A minibinder against a DUF3859 domain-containing protein

The target, a DUF3859 domain-containing protein from a mine drainage metagenome, has the sequence: MKRRTCLTMIAMFPWVGASAIENDGARNVDMRGIGLVIVHELAEGAANKEGLQGITETGAQLFASSILNPKNRATGTYAGATIPRLVRVTWREDTTPGDRWTTGKVMGDYTVQVLSRIPREAFDLARAGRKRFLVLTFRIRDDGVDFGWMVRLQDSVPFVALMKGGDL

The starting binder, 85 residues long, is: MQLYVDLENVDQTDEELEIIAENMAKLLVREFGINLEGKDIAGALEQLPDGNILFTLFVRPKDPDDKTRHAYEMVFSKAELKDYL

Co-folded model of the target and the binder:
């Protein structure tokens, strides 16, 4: 289980508390009033990953790491973003001396279902109150990707999960 | 780079911590393949409950209408701080 929380990173620095109010005409789910947070991290015990990226069904790079290891982690916060239906997570080895995104042998290639795994109630809850985040976490294993979702308050200290689910 | 510091019982001066943070930021730019074109950055050095140091690199677009925000973090030991001077 992981010891570090996102709360310190997001709550302690004013530029990460983005407003979630947005009219976007989303094709799948109305994200107006919902802030989206994307987290990726290495699972405990997994080997370092090179050239790691998550690509949505539209070809957008949702997250990336040239090197993902037990000590590092990344979070992206978006207003008015469309929730991906799926994310294809790939990583490589032997990416030196070339571009880590296109060189080296592919060592992992896993498709994560996202939209279908988040219950409607989570979106309703994220929209129902004062500024809230829908947090999607991709935890990278050697033999797969664990996906978790959570609805939390944008500014709570301590971090308060209102609802959560998925593999985490 | 703007730097937030919340550390206890460290040997480094404020000036040294700024240098350390700039070098840690360069490391994270490399580790995550961050494109800084059109972006502003800020850093934070914070003490974790176990005594380790959390460095966070915050990246946001210069365009004020783009509300995208990224945070990239890495954990260091107190003993490692001097290696980034």
């Amino acid at each position: 289980m992981k010891r570090r929380t996102c709360l310190t990173m997001i709550a302690m620095f004013p530029w990460v508390g983005a407003s979630a109010i947005e009219n976007d005409g989303a094709r799948n789910v109305d994200m107006r009033g919902i802030g989206l947070v994307i987290v990726h991290e290495l699972a405990e015990g997994a080997a370092n990953k090179e050239g790691l990226q998550g690509i949505t069904e539209t070809g957008a790079q949702l997250f990336a790491s040239s090197i993902l290891n037990p000590k590092n982690r990344a979070t992206g916060t978006y207003a008015g973003a469309t929730i991906p239906r799926l994310v294809r997570v790939t990583w490589r080895e032997d990416t030196t001396p070339g571009d880590r995104w296109t060189t080296g042998k592919v060592m992992g290639d896993y498709t994560v279902q996202v939209l279908s795994r988040i219950p409607r109630e989570a979106f309703d809850l994220a929209r129902a109150g004062r500024k809230r985040f829908l947090v999607l976490t991709f935890r990278i294993r050697d033999d797969g990707v664990d996906f978790g979702w959570m609805v939390r308050l944008q500014d709570s200290v301590p971090f308060v999960a209102l609802m959560k689910g998925g593999d985490l | 780079m703007q730097l937030y510091v919340d550390l206890e019982n460290v040997d480094q001066t404020d000036e040294e911590l700024e240098i350390i943070a700039e070098n840690m930021a360069k490391l994270l730019v490399r580790e995550f393949g961050i494109n800084l074109e059109g972006k502003d950055i800020a850093g934070a050095l914070e003490q974790l409950p176990d005594g380790n140091i959390l460095f966070t690199l915050f990246v946001r677009p210069k365009d004020p209408d783009d509300k995208t925000r990224h945070a990239y973090e890495m954990v260091f030991s107190k003993a490692e701080l001097k290696d980034y001077l």

The site centres on the target's Lys71 to Tyr78, mostly an extended strand, and the neighbouring loop around Ser66 and Ile67. The binder lays its fourth strand alongside, pairing backbone to backbone through Arg69, Ala71, Glu73 and Val75, while the end of its first helix meets the loop. Every structure and outcome here is computed, and no binding has been measured.

We begin in that helix. Once phenylalanine 32 to tryptophan is introduced, the predicted interaction weakens sharply. The phenyl ring sits among the target's His40, Ser65, Asn72, Arg73 and Ala74, and with tryptophan there is no longer a reliable docking arrangement. The larger indole probably does not fit this pocket. The starting design remains the current lead.

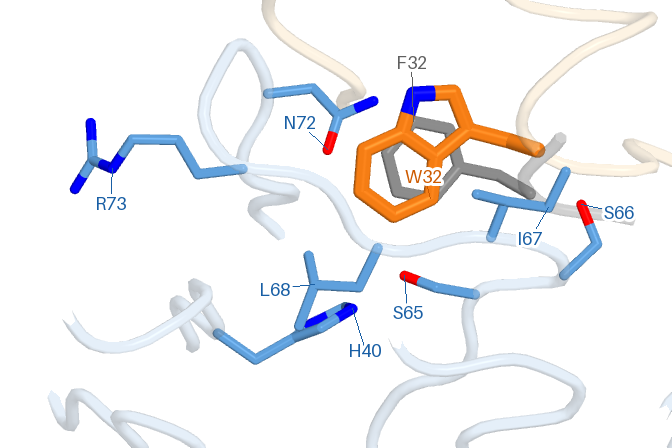
Phenylalanine 32 to tryptophan beside target His40, Ser65 to Leu68, Asn72 and Arg73, with the old side chain gray, the new one orange and the target blue. These views use one predicted model apiece and draw its polar contacts as dashes; only those that persist from model to model count as bonds in the text.

In the second trial, arginine 60 to lysine strengthens predicted binding. Neither side chain holds a lasting contact with the target from this position in the third strand. The binder shifts, however, and its Asp6 and Glu8 form salt bridges with the target's Arg4 and Lys2. Meanwhile its Gly33 loses a hydrogen bond to target Ser66, and its Met74 leaves target Lys71 and Asn72. The benefit appears indirect, and this design becomes the current lead.

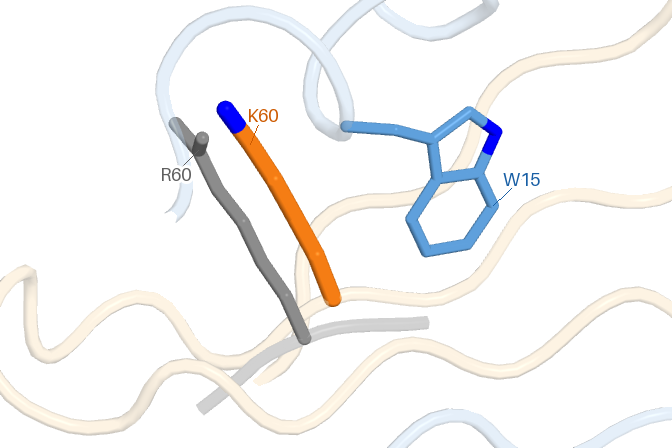
Arginine 60 to lysine, shown with target Trp15.

The next mutations are glutamine 2 to tryptophan, asparagine 9 to glycine and valine 29 to isoleucine, and predicted binding falls far below the current lead. Binder position 2 moves from the target's Met9 to its Leu7, and position 9 loses a hydrogen bond to the backbone of target Met1. Position 29, in the first helix, makes no persistent target contact either way. This trial cannot separate the effects, and all three mutations are dropped.

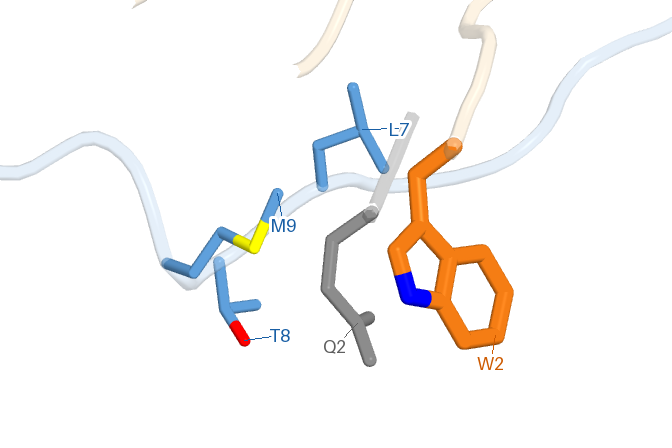
Glutamine 2 to tryptophan near target Leu7, Thr8 and Met9.

When glutamine 2 to tryptophan is introduced alone, the modelled interaction weakens greatly. This mutation is therefore enough to do harm, although the contacts do not show why. Tryptophan rests against target Met9 as glutamine does, and the binder even recovers its earlier Gly33 and Met74 contacts. Glutamine stays.

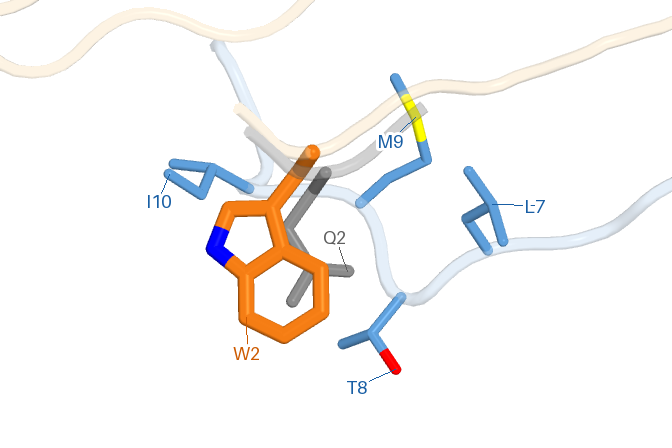
Glutamine 2 to tryptophan alongside target Leu7, Thr8, Met9 and Ile10.

Glutamine 2 to glutamate, arginine 30 to glutamate and valine 75 to isoleucine together leave predicted binding about unchanged. Binder positions 30 and 75 keep their hydrogen bonds to target Ser66 and Lys71, which use the binder's backbone and so can survive a new side chain. Position 2 lets go of target Met9, and the binder shifts, losing the salt bridges from Asp6 and Glu8. Those bridges thus look like a doubtful explanation for the gain with Lys60. The current lead is kept.

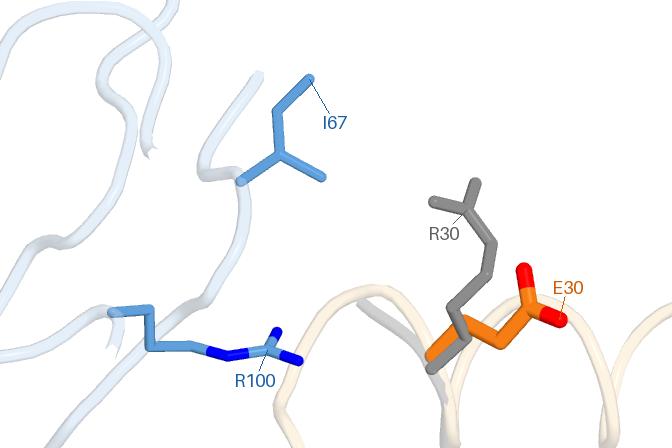
Arginine 30 to glutamate, with target Ile67 and Arg100.

With leucine 7 to isoleucine, glutamine 12 to serine and threonine 13 to alanine, predicted binding is level with the current lead. All three loop positions lose touch with target Arg3, which Gln12 holds by a backbone hydrogen bond and the others only graze. The binder moves, giving up its Glu8 salt bridge while its Glu31 gains a hydrogen bond to target Asn69. The Arg3 contacts seem dispensable, but the mutations offer no advantage and are set aside.

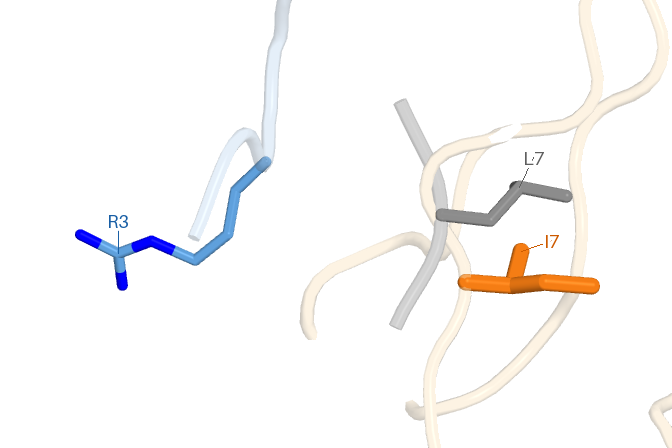
Leucine 7 to isoleucine beside target Arg3.

Once aspartate 11 to glutamate is introduced, the computed interaction stays much as it is. This loop residue keeps its charge and engages the target in neither form. The binder's Asp6 salt bridge disappears and its Glu31 again reaches target Asn69, with little net effect. The mutation is not retained.

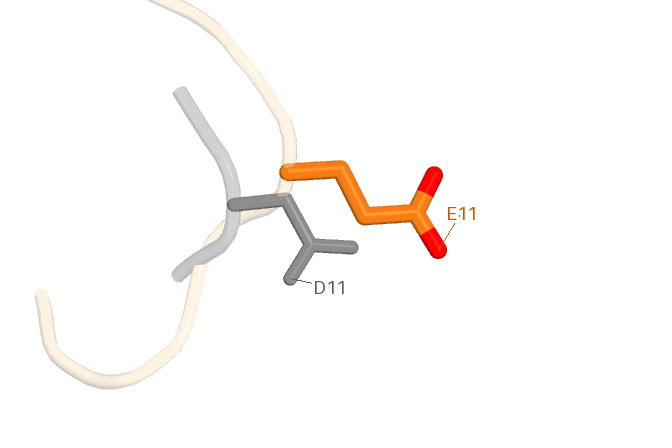
Aspartate 11 to glutamate, with no target residue near enough to draw.

Glutamate 73 to arginine greatly weakens predicted binding. In the paired strand, the binder's Glu73 forms a salt bridge with the target's Arg73, which happens to share its number. The mutation preserves the backbone pairing but puts two positive charges close together. Losing the attraction and adding repulsion probably outweighs the new hydrogen bond to target Thr75, and also the new salt bridge from binder Glu8 to target Arg3. Glutamate stays.

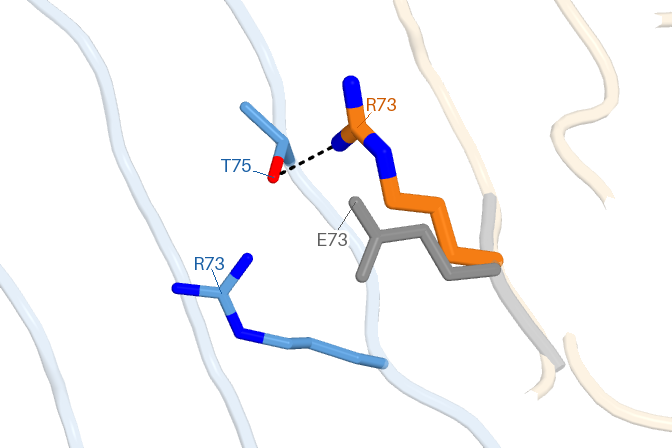
Glutamate 73 to arginine next to target Arg73 and Thr75.

For glutamate 8 to threonine, phenylalanine 32 to isoleucine and glutamate 73 to aspartate, the prediction is much weaker binding than the current lead. No dependable placement of the binder emerges. The set removes the charge that pairs with target Lys2, replaces the pocket's flat ring with a branched side chain, and shortens the acid facing target Arg73. Any of these could contribute, and none is carried forward.

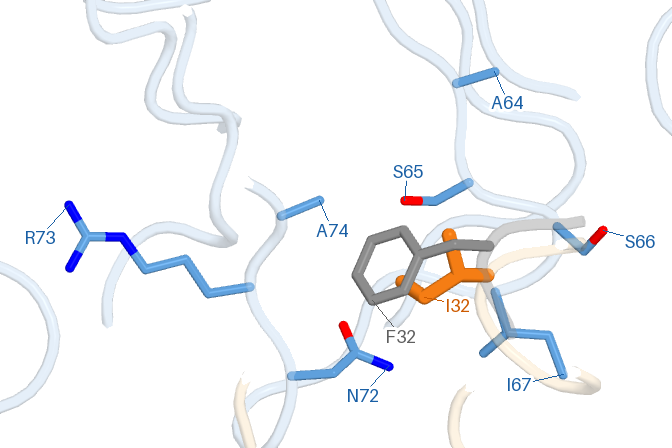
Phenylalanine 32 to isoleucine among target Ala64 to Ile67 and Asn72 to Ala74.

Once histidine 70 to tyrosine is introduced, the predicted interaction weakens substantially. From the paired strand, histidine lies against target Gly76 and Tyr78 and hydrogen bonds to the latter. Tyrosine keeps only the Gly76 contact, and the binder's Asp6 and Glu8 salt bridges also go. The compact imidazole presumably places a polar nitrogen where the longer phenol has nothing equivalent to offer. Histidine is retained.

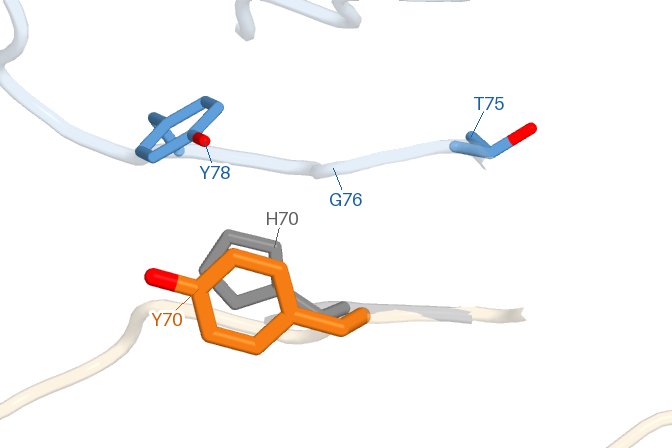
Histidine 70 to tyrosine, with target Thr75, Gly76 and Tyr78.

Leucine 28 to glycine, arginine 69 to phenylalanine and valine 75 to serine together weaken predicted binding severely. The complex cannot be modelled with confidence. Binder Leu28 has no regular target contact, but glycine tends to destabilise a helix. Arg69 and Val75 pair with target Thr77 and Lys71, and serine favours a strand less than valine does. Damage to the binder's own structure is plausible, though no single mutation can be blamed. All are discarded.

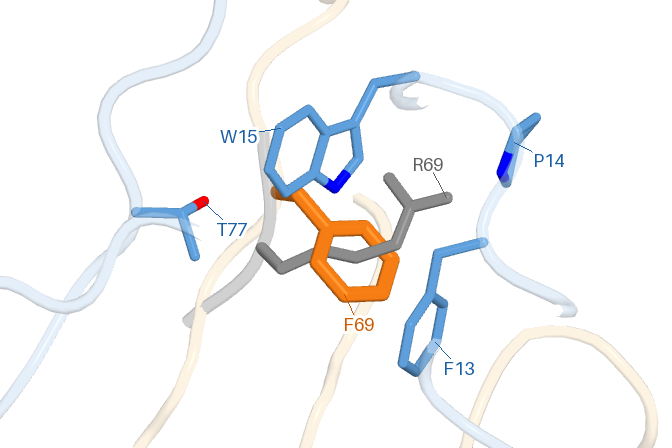
Arginine 69 to phenylalanine near target Phe13, Pro14, Trp15 and Thr77.

The next trial combines glutamate 31 to aspartate, glycine 33 to aspartate and alanine 71 to glutamate, and predicted binding is greatly improved relative to the current lead. The binder's shorter Asp31 keeps the backbone bonds to target Ser66 and Ile67 and the hydrogen bond to Asn72, and now also nestles against Ile67. Where binder Gly33 only brushes target Ser66 and Trp101, aspartate lies against Trp101 and forms a salt bridge with Arg100.

On the binder's strand, Glu71 keeps the backbone pairing with target Thr75 and adds packing and a hydrogen bond to target Trp15. That suits glutamate, whose methylenes can rest on an indole while its carboxylate can accept a hydrogen bond. Binder Phe58 also meets Trp15, while the Glu8 salt bridge and the Arg30 bond to target Ser66 are lost. Credit belongs to the set, and all three mutations enter the current lead.

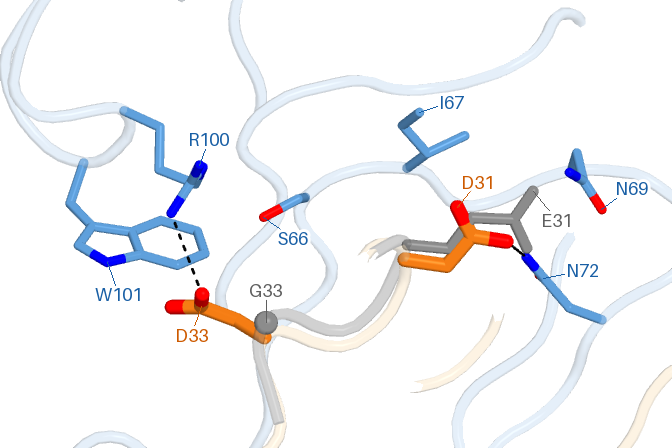
Glutamate 31 to aspartate and glycine 33 to aspartate, with target Ser66, Ile67, Asn69, Asn72, Arg100 and Trp101.

Once phenylalanine 32 to glutamine is introduced, the modelled interaction weakens drastically. In the current lead the ring also touches target Leu68, and without it the binder finds no convincing position. A flexible polar amide probably cannot replace the ring's broad nonpolar surface. Together with the tryptophan result, this suggests a pocket selective for both size and character. Phenylalanine stays.

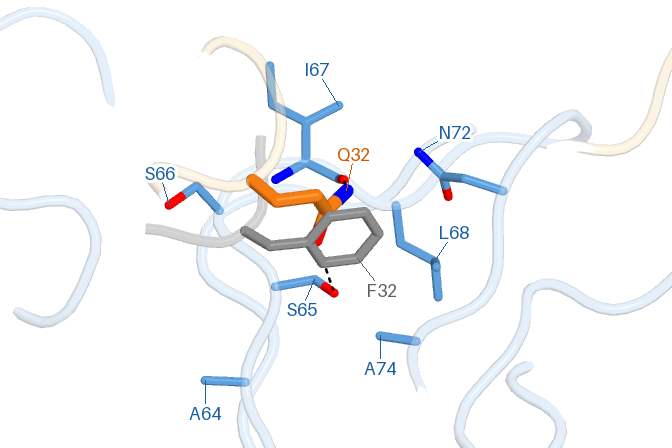
Phenylalanine 32 to glutamine among target Ala64 to Leu68, Asn72 and Ala74.

Tyrosine 84 to phenylalanine leaves predicted binding essentially unchanged. From the binder's second helix, tyrosine only skims target Lys71, and removing the hydroxyl ends that marginal contact at no evident cost. The current lead stands.

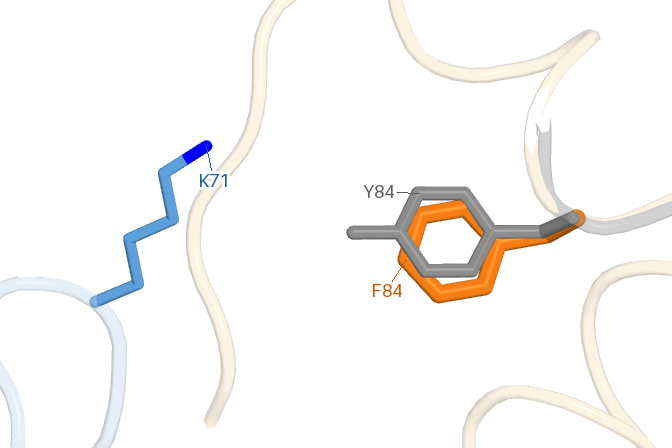
Tyrosine 84 to phenylalanine, shown with target Lys71.

With glutamate 73 to alanine, predicted binding is far weaker than in the current lead. The backbone still pairs with target Arg73, but the side-chain packing and salt bridge are gone. Alanine brings no repulsion, so the glutamate's own contacts appear to matter. New hydrogen bonds from binder Leu7 and Asn9 to target Arg3 and Met1 do not compensate, and the mutation is dropped.

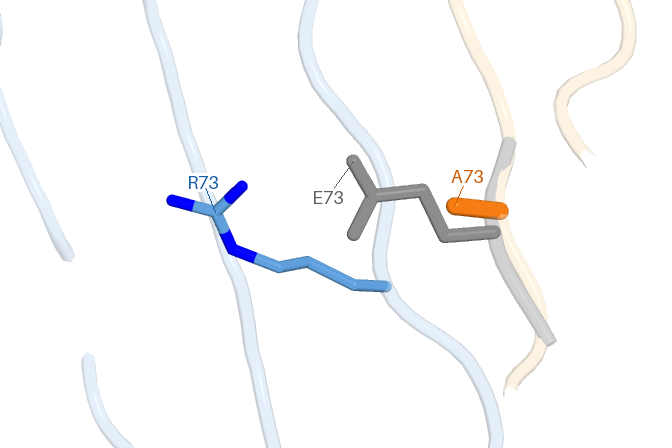
Glutamate 73 to alanine opposite target Arg73.

Once leucine 48 to methionine, glutamate 71 to aspartate and glutamate 73 to aspartate are introduced, the predicted interaction weakens markedly. Binder position 48, in the second strand, has no sustained target contact before or after. Its Asp73 keeps the packing and salt bridge with target Arg73, whereas Asp71 keeps its backbone pairing but loses target Trp15 altogether. Insufficient reach at 71 is the most visible explanation, though the other mutations are not cleared. The set is rejected.

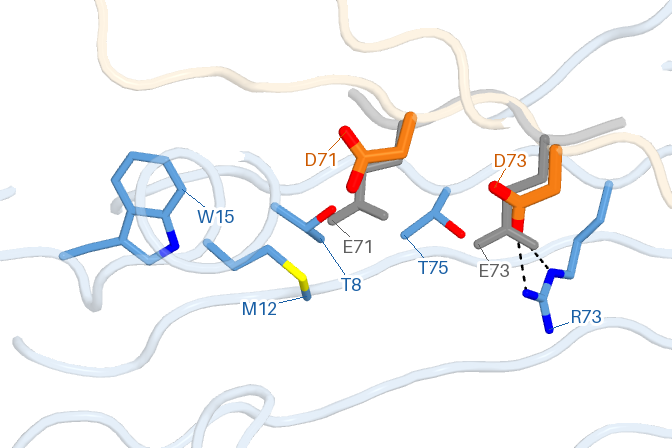
Glutamate 71 to aspartate and glutamate 73 to aspartate, with target Thr8, Met12, Trp15, Arg73 and Thr75.

Phenylalanine 32 to methionine, arginine 69 to leucine and glutamate 80 to isoleucine greatly weaken predicted binding. No trustworthy complex results. The binder gives up the pocket's ring, the long Arg69 side chain that now lies against target Trp15 and Ala18, and the Glu80 charge that pairs with target Lys71. Earlier trials make position 32 a suspect, but the effects cannot be separated, and the mutations are not kept.

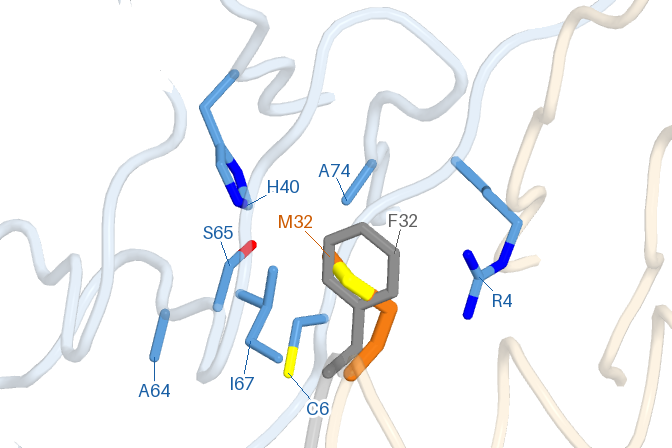
Phenylalanine 32 to methionine, with target Arg4, Cys6, His40, Ala64, Ser65, Ile67 and Ala74.

The best design overall comes from the twelfth trial and carries arginine 60 to lysine, glutamate 31 to aspartate, glycine 33 to aspartate and alanine 71 to glutamate. It is predicted to bind far better than the start, with a confidently modelled interface.

Its sequence is: MQLYVDLENVDQTDEELEIIAENMAKLLVRDFDINLEGKDIAGALEQLPDGNILFTLFVKPKDPDDKTRHEYEMVFSKAELKDYL

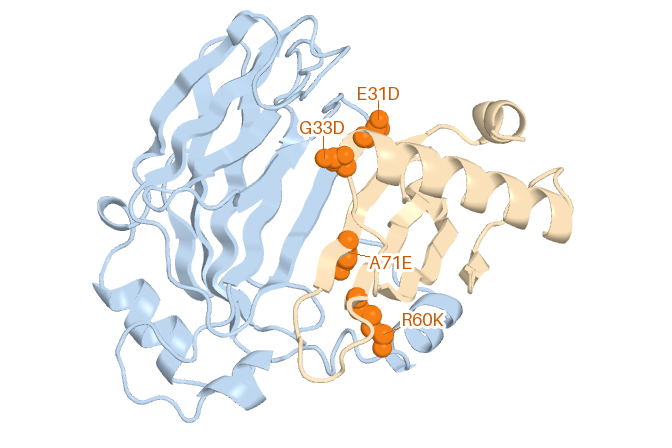
The whole final complex, with the target pale blue, the binder pale orange and the side chains that differ from the start as orange spheres.

Against this target, the predictions favour a binder strand paired along the target's Lys71 to Thr77, with phenylalanine at binder position 32 filling the pocket by target His40 and Ala74. On that strand they favour histidine at 70 against target Tyr78, and glutamate at 73 against target Arg73. They also favour, as a group, aspartate at 31 by target Ile67, aspartate at 33 by target Arg100 and Trp101, and glutamate at 71, long enough to reach target Trp15. The binder's Phe58 and Arg69 add packing on Trp15, and its Glu80 pairs with target Lys71, though none is tested alone. Lysine is preferred to arginine at 60 for reasons that remain unclear.

The predictions argue against a bulkier or polar replacement for the binder's Phe32, tyrosine at 70, arginine or alanine at 73, and tryptophan at 2. Contacts with the target's first few residues come and go without tracking predicted binding, so they look a poor exchange for those along the strand and in the pocket.